The target is a gas vesicle protein from Pseudomonadota.

Target sequence: MIVPNKVTSLDDSVIGKICHLIVEDVEEIAVSELLDLRLKKFVDIGEFILALDVLYSLGRIELDVKRELVRYVD

Starting nanobody, numbered sequentially along its chain: QLQLVESGGGLVQAGGSLRLSCTASGSTFFIGWFRQGPGKEREFVAYISRSGSSTYYADSVKGRFTISRDNAKNTLYLQMNSLKSEDTAVYYCAASDESRPLRFWVWGKGTRVTVSS

In silico complex, binder last:
């Protein structure tokens, strides 16, 4: 189980799962919609959030806080 | 600066109900409930979206626990029904700060729930 404070090192199994958060043919997706579509690919919401953070760190997504959107970066 | 305060824990008989509250001192992006049982690792319990429209639960609590929020009071709730001895734990509210929503996490001090048989 992954704890949100992120004090642990990056889990290799999460790295293998980050591709599940990339939805083709859209420029942006609501966080709630992405959860509905992809949460089952993760152990829990903590792993889902860690995967988002990995994508953010890689420069593959931006997060629009006000609109609660994930925006994909090409 | 973001602070979270839980309340509502206590001793309850198996099969009983309890409602936990968590009041946040500021704006949050992700917010949810976690728990840590005796001798166990901390585990996810429930999450609710900022609008309140989407909820997610650990399998162990689905159908028994309900997460909700009152955005006017900046307060998160966990209604716990049909409690079992395995639900005995310290329950934590955790949230990310809206300014750095993936990285800047805050935890409450926790509220203890004890379920007796």
């Amino acid at each position: 189980m992954i704890v949100p404070n992120k004090v642990t090192s990056l889990d290799d199994s999460v790295i293998g799962k980050i591709c599940h958060l990339i939805v083709e043919d859209v420029e942006e997706i609501a966080v709630s919609e992405l959860l509905d579509l992809r949460l089952k690919k993760f152990v829990d919401i903590g792993e889902f959030i860690l995967a988002l953070d990995v994508l953010y760190s890689l420069g593959r997504i931006e997060l629009d806080v006000k609109r609660e959107l994930v925006r994909y970066v090409d | 600066q973001l602070q979270l305060v839980e309340s509502g824990g206590g001793l309850v008989q198996a099969g009983g109900s309890l409602r936990l509250s968590c009041t946040a001192s500021g704006s949050t992006f992700f917010i949810g409930w976690f728990r840590q049982g005796p001798g166990k690792e901390r585990e996810f319990v429930a999450y609710i979206s900022r609008s309140g429209s989407s909820t997610y639960y650990a399998d162990s609590v689905k159908g028994r626990f309900t997460i909700s929020r009152d955005n006017a009071k900046n307060t998160l709730y966990l209604q716990m029904n049909s409690l079992k001895s395995e639900d005995t734990a310290v329950y934590y509210c955790a949230a990310s700060d809206e300014s750095r929503p993936l990285r800047f996490w805050v935890w409450g001090k926790g509220t203890r729930v004890t379920v007796s048989s």

Every structure and binding effect here is a computed prediction, not a measurement.

## Trial 1

Problem: Binder F104 has no steady contact, while W105 rests against target P4, N5 and I49. Would F104L and W105G make the complex more or less stable?

Solution: Far more stable, by prediction. L104 takes over target I49 and G105 makes no steady contact; leucine may fit this hydrophobic spot better. This design becomes the reference, the base for each trial until another beats it.

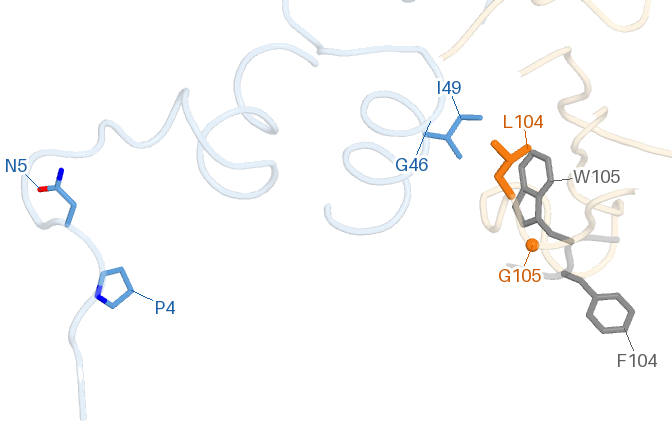
F104L and W105G near target P4, N5, G46 and I49, with old side chains gray, new ones orange and target residues blue. Only one of the repeated predictions is pictured each time, with dashes for its possible hydrogen bonds; the discussion ignores those that don't recur across predictions.

## Trial 2

Problem: Binder F29 touches target L63, V65 and E68, Y47 meets target L35 and I45, and L104 meets target I49. F29L, Y47D and L104I: keep or toss?

Solution: Toss; predicted binding worsens sharply. No reliable pose emerges. Aspartate's charge beside hydrophobic residues is one plausible cause.

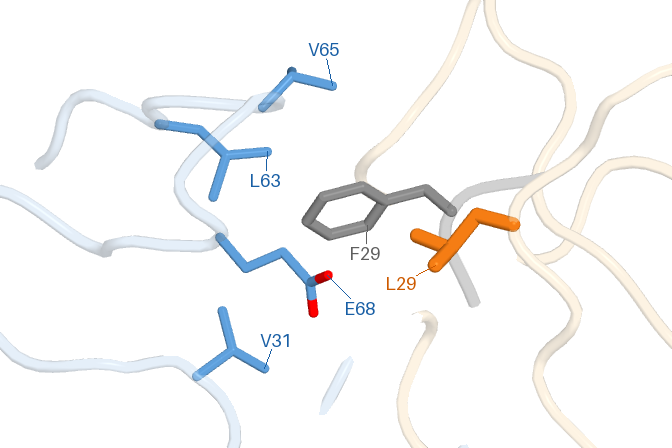
F29L overlaid on the earlier pose, near target V31, L63, V65 and E68.

## Trial 3

Problem: Binder R50 hydrogen-bonds to target V65's backbone and salt-bridges target E68; E98 and L104 touch target V65 and I49, respectively. Are R50S, E98S and L104G together enhancing, neutral or detrimental?

Solution: Strongly detrimental to predicted affinity. The binder's placement becomes uncertain, perhaps because the shortened residues cannot reach their partners.

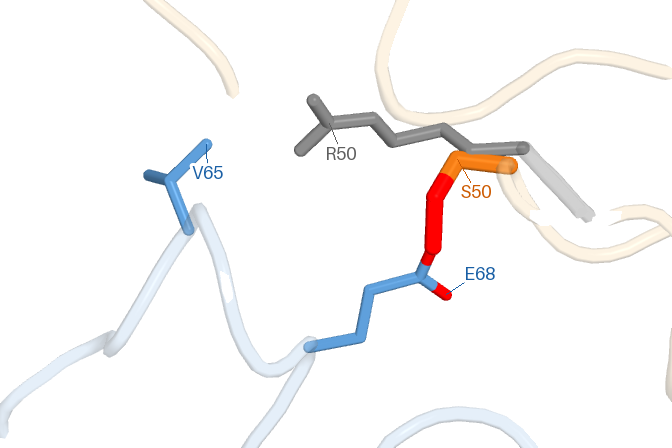
R50S near target V65 and E68.

## Trial 4

Problem: Binder L102 sits among target L52, D53, Y56 and L63, and L104 against target I49. Would L102R and L104W stabilize the complex?

Solution: No, the modelled complex is far less stable, with no dependable pose. Arginine may suit the largely hydrophobic patch poorly, and tryptophan may crowd its site.

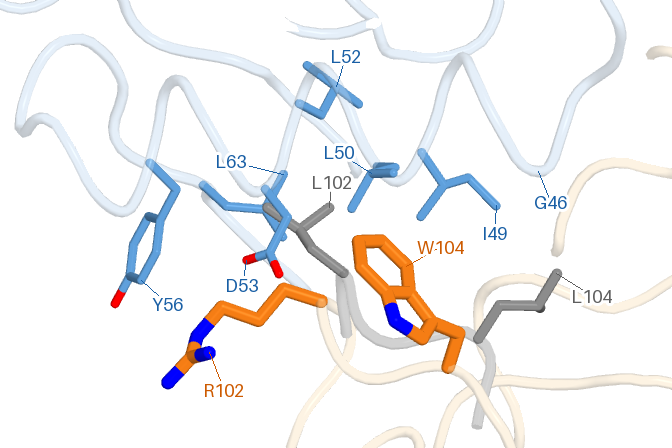
L102R and L104W overlaid on the earlier pose, near target I49, L52, Y56 and L63.

## Trial 5

Problem: Binder S51 grazes target E68, and G105 has no steady partner. Are S51D and G105F worth keeping?

Solution: No; predicted binding is much worse. Neither new residue holds a contact, so the contacts leave this loss unexplained.

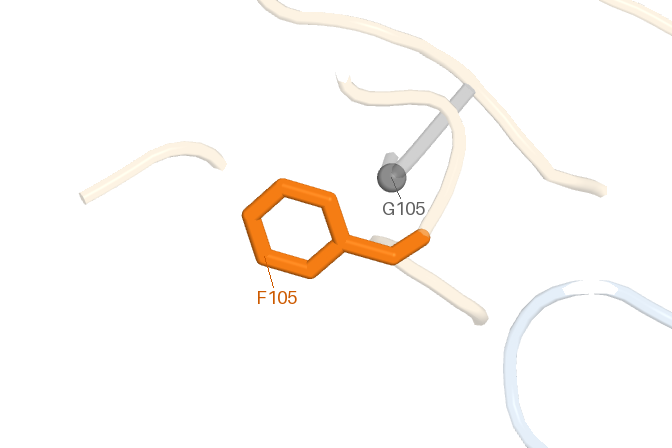
G105F, with no target residue close enough to draw.

## Trial 6

Problem: Binder Y47 meets target L35 and I45, R50 bonds to target V65 and E68, and R103 salt-bridges target D53. How would you classify Y47L, R50F and R103D?

Solution: Highly detrimental to computed affinity. L47 keeps both partners, F50 merely rests against target E68, and D103 disengages. Losing two positive charges facing acidic residues probably hurts.

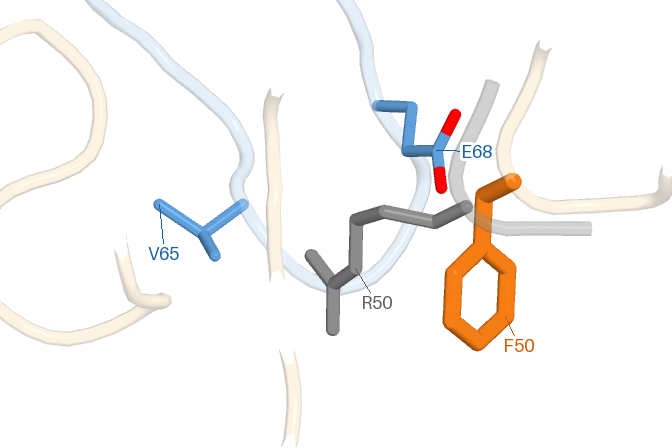
R50F near target V65 and E68.

## Trial 7

Problem: Binder S54 brushes target S32, while E98 and L104 touch target V65 and I49. Would S54G, E98D and L104G raise or lower stability?

Solution: Predicted stability falls steeply. D98 keeps target V65, but binder P101 loses it and both glycines lack steady contacts. New hydrogen bonds from binder R50 and R103 to target E68 and S57 apparently cannot replace the lost packing.

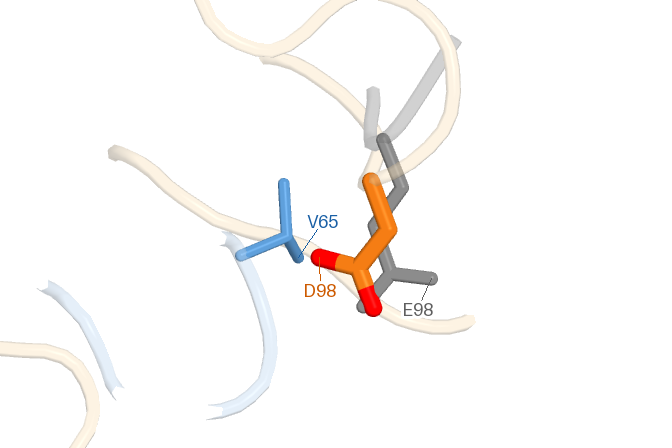
E98D near target V65.

## Trial 8

Problem: Binder Y56 hydrogen-bonds to target D36 and the S32 backbone, and lies against target L35 and L39. F29 touches target L63, V65 and E68, and S51 grazes the last. F29Q, S51F and Y56F: keep or toss?

Solution: Toss; expected binding is far weaker, and the pose is unresolved. Removing tyrosine's hydrogen-bonding hydroxyl and F29's ring may both contribute.

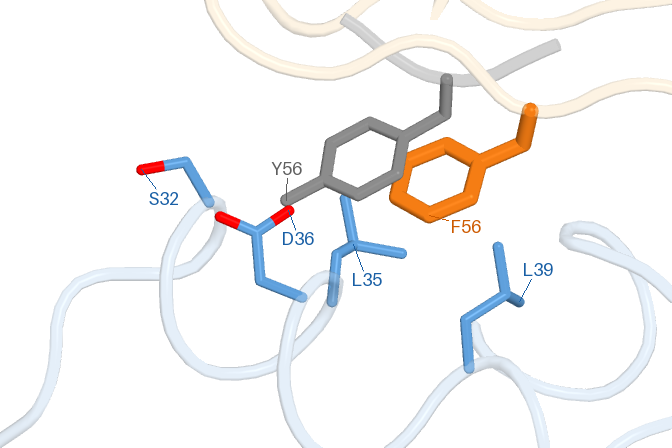
Y56F near target S32, L35, D36 and L39.

## Trial 9

Problem: Binder F29 touches target L63, V65 and E68, F30 meets target V31 and I49, and Y56 bonds to target S32 and D36. Are F29P, F30G and Y56F enhancing, neutral or detrimental?

Solution: Severely detrimental, by prediction, with no trustworthy pose. Two rings and a hydroxyl disappear, probably costing both packing and hydrogen bonds.

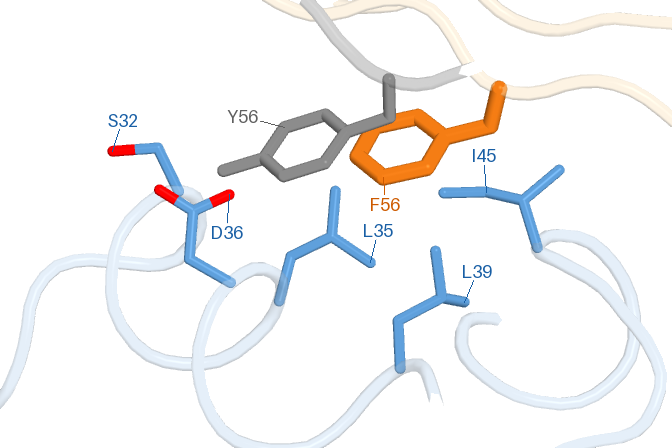
Y56F near target S32, L35, D36, L39 and I45.

## Trial 10

Problem: Binder S53 lacks a steady contact, while L104 touches target I49. With S53R and L104G, is the complex more or less stable?

Solution: Far less stable, as modelled. The pose shifts, R53 finds no lasting partner and G104 only brushes target M1. The leucine may help hold the binder in place.

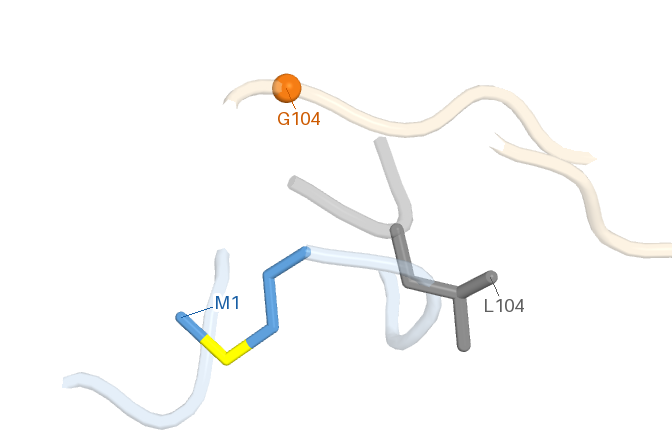
L104G near target M1, with the old binder overlaid on the new pose.

## Trial 11

Problem: Binder R50 bonds to target V65 and E68, E98 touches target V65, and R103 salt-bridges target D53. Keep or toss R50N, E98R and R103S?

Solution: Either; predicted binding is about the same, and the reference stays. N50 hydrogen-bonds to target E68, while S103 disengages. R98 assumes R50's bond to the target V65 backbone and its E68 salt bridge, suggesting that arginine can serve from either position.

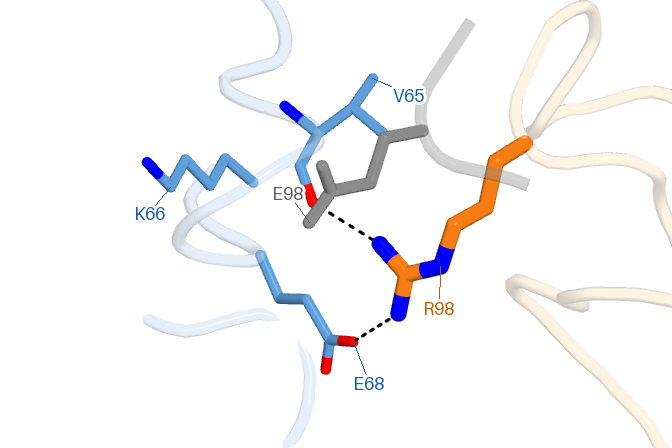
E98R near target V65, K66 and E68.

## Trial 12

Problem: Binder S54 grazes target S32, L104 touches target I49, and G105 has no steady partner. How would you classify S54G, L104G and G105W?

Solution: Strongly detrimental to predicted affinity. Both new glycines lack steady contacts, though W105 reaches target I49 and binder R103 gains a hydrogen bond to target S57. Tryptophan here seems a poor substitute for leucine next door.

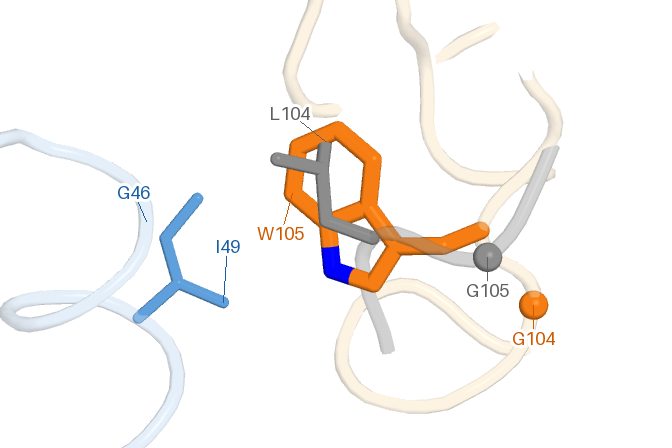
L104G and G105W near target G46 and I49.

## Trial 13

Problem: Binder F30 touches target V31 and I49, D97 has no steady partner, and L102 meets target L52, D53, Y56 and L63. Would F30M, D97P and L102F make the complex more or less stable?

Solution: More stable, by prediction, and all three mutations enter the reference. F102 keeps leucine's partners, M30 keeps target I49, and binder F29 picks up target V31. Binder P101 trades target V65 for target Y56. Phenylalanine may fill the patch better, and P97, without steady contacts, may stiffen the loop, but neither effect is isolated.

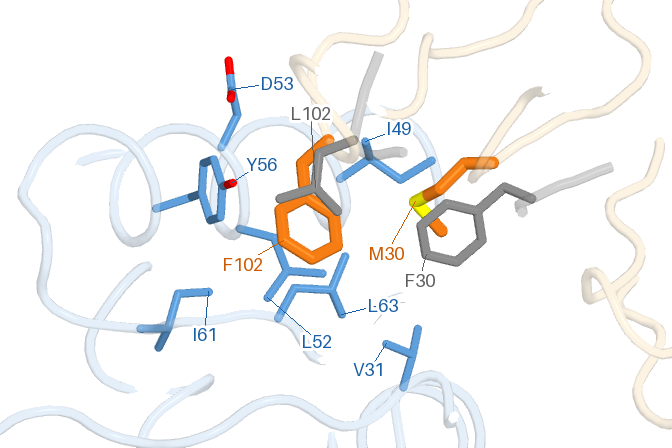
F30M and L102F near target V31, I49, L52, Y56 and L63.

## Trial 14

Problem: Binder Y47 meets target L35 and I45, while F102 sits among target L52, D53, Y56 and L63. Y47K and F102M: keep or toss?

Solution: Toss; computed binding drops sharply, leaving no convincing pose. Charged lysine and flexible methionine probably cover these largely hydrophobic surfaces less well than the rings do.

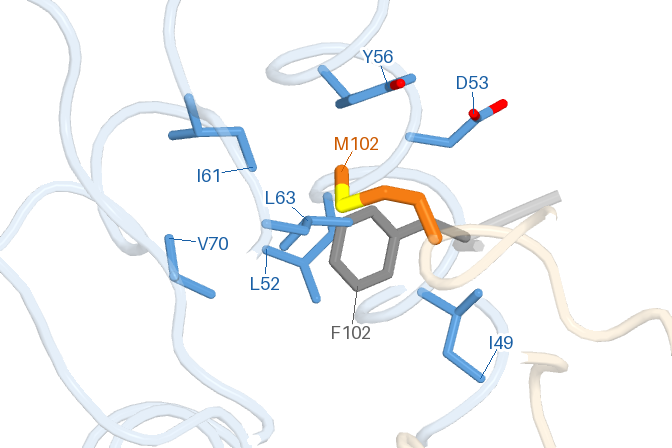
F102M near target L52, D53, Y56 and L63.

## Trial 15

Problem: Binder F29 touches target V31, L63, V65 and E68, and S49 grazes target E68. Are F29H and S49D enhancing, neutral or detrimental?

Solution: Detrimental to predicted affinity. H29 retains only target L63, and D49 brushes target S32. Binder R50 and E98 lose target V65, though R50 gains a salt bridge to target E68. Histidine may be too polar for this patch.

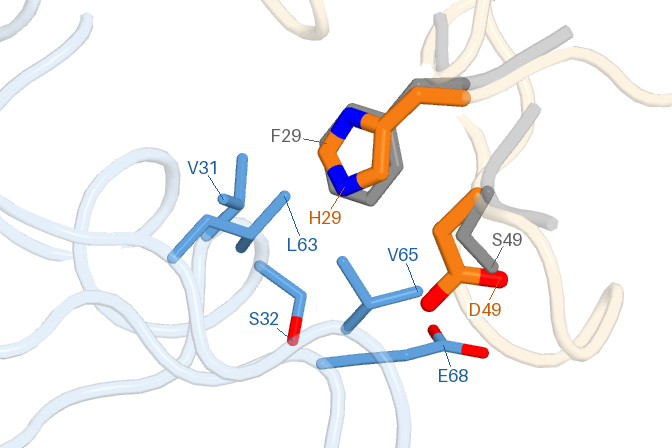
F29H and S49D near target V31, S32, L63, V65 and E68.

## Trial 16

Problem: Binder R50 bonds to target V65's backbone and touches target E68, which S51 grazes; R103 salt-bridges target D53. Would R50Y, S51I and R103H raise or lower stability?

Solution: Modelled stability falls. Y50 hydrogen-bonds to target K66, both Y50 and I51 form backbone bonds to target E68, and H103 hydrogen-bonds to target D53. However, the salt bridge goes, and binder F29 and E98 lose target V31 and V65, respectively, which may outweigh the gains.

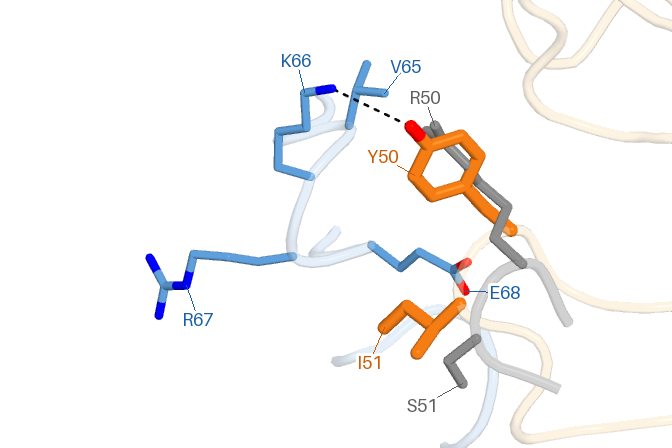
R50Y and S51I near target V65, K66, R67 and E68.

## Trial 17

Problem: Binder R100 salt-bridges target D53 and hydrogen-bonds to target S57; P101 rests against target Y56 and L63. Are R100N and P101I worth keeping?

Solution: No; predicted binding is far weaker, and the binder cannot be placed reliably. Losing arginine's charge and proline's rigidity may unsettle the loop.

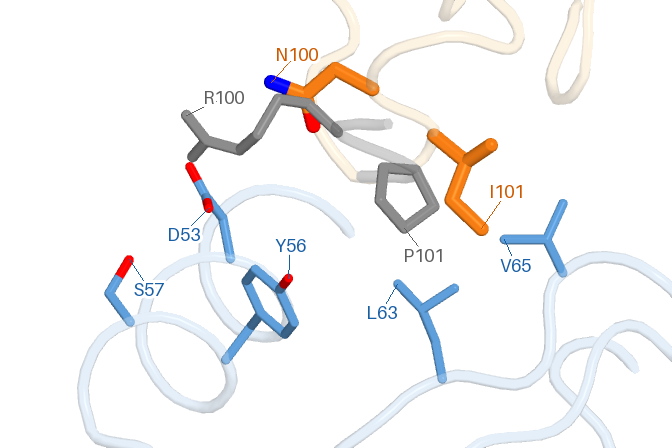
R100N and P101I near target D53, Y56, S57 and L63.

## Trial 18

Problem: Binder Y56 engages target S32, L35, D36 and L39, while F102 meets target L52, D53, Y56 and L63. How would you classify Y56S and F102M?

Solution: Highly detrimental to expected affinity, with no clear pose. Serine is probably too short to replace tyrosine, and methionine lacks phenylalanine's flat packing face.

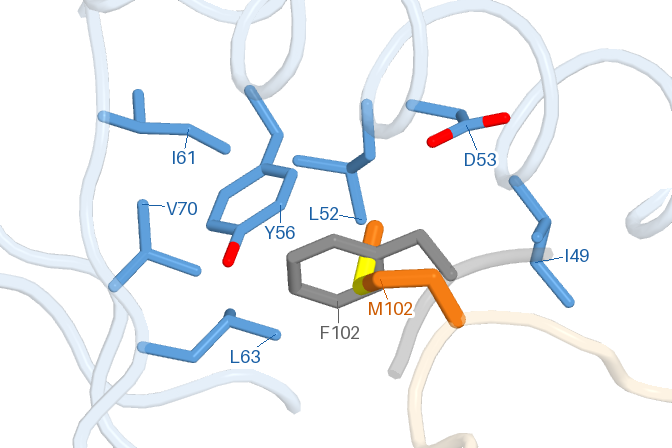
F102M near target L52, D53, Y56 and L63.

## What the predictions favor

The best design comes from trial 13 and carries F30M, D97P, L102F, F104L and W105G. It is predicted to bind far better than the starting nanobody, with a confidently modelled interface.

Final sequence: QLQLVESGGGLVQAGGSLRLSCTASGSTFMIGWFRQGPGKEREFVAYISRSGSSTYYADSVKGRFTISRDNAKNTLYLQMNSLKSEDTAVYYCAASPESRPFRLGVWGKGTRVTVSS

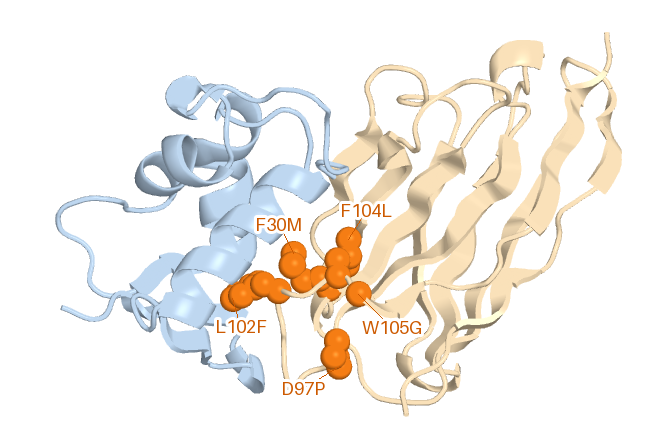
The final complex, with the target pale blue, the binder pale orange and mutated side chains as orange spheres.

The predictions favor broad hydrophobic coverage: binder F102 against target L52, Y56 and L63; binder L104 and M30 on target I49; binder F29 across target V31, L63 and V65; and binder F44 and Y47 around target I45. Binder G105 and P97 accompany the gains without steady contacts of their own.

They also favor polar partners for the target's acids. Binder Y56 supplies hydrogen bonds to target D36 and S32, and binder R100 and R103 pair with target D53. An arginine at binder position 50, or possibly 98, reaches target V65 and E68.

Designs fare worse in prediction when they put charge at binder position 47 or 102, shrink L104 to glycine, replace F29 or Y56, or remove interface arginines without supplying another. Every trial combines mutations, so each of these single-position preferences remains an inference.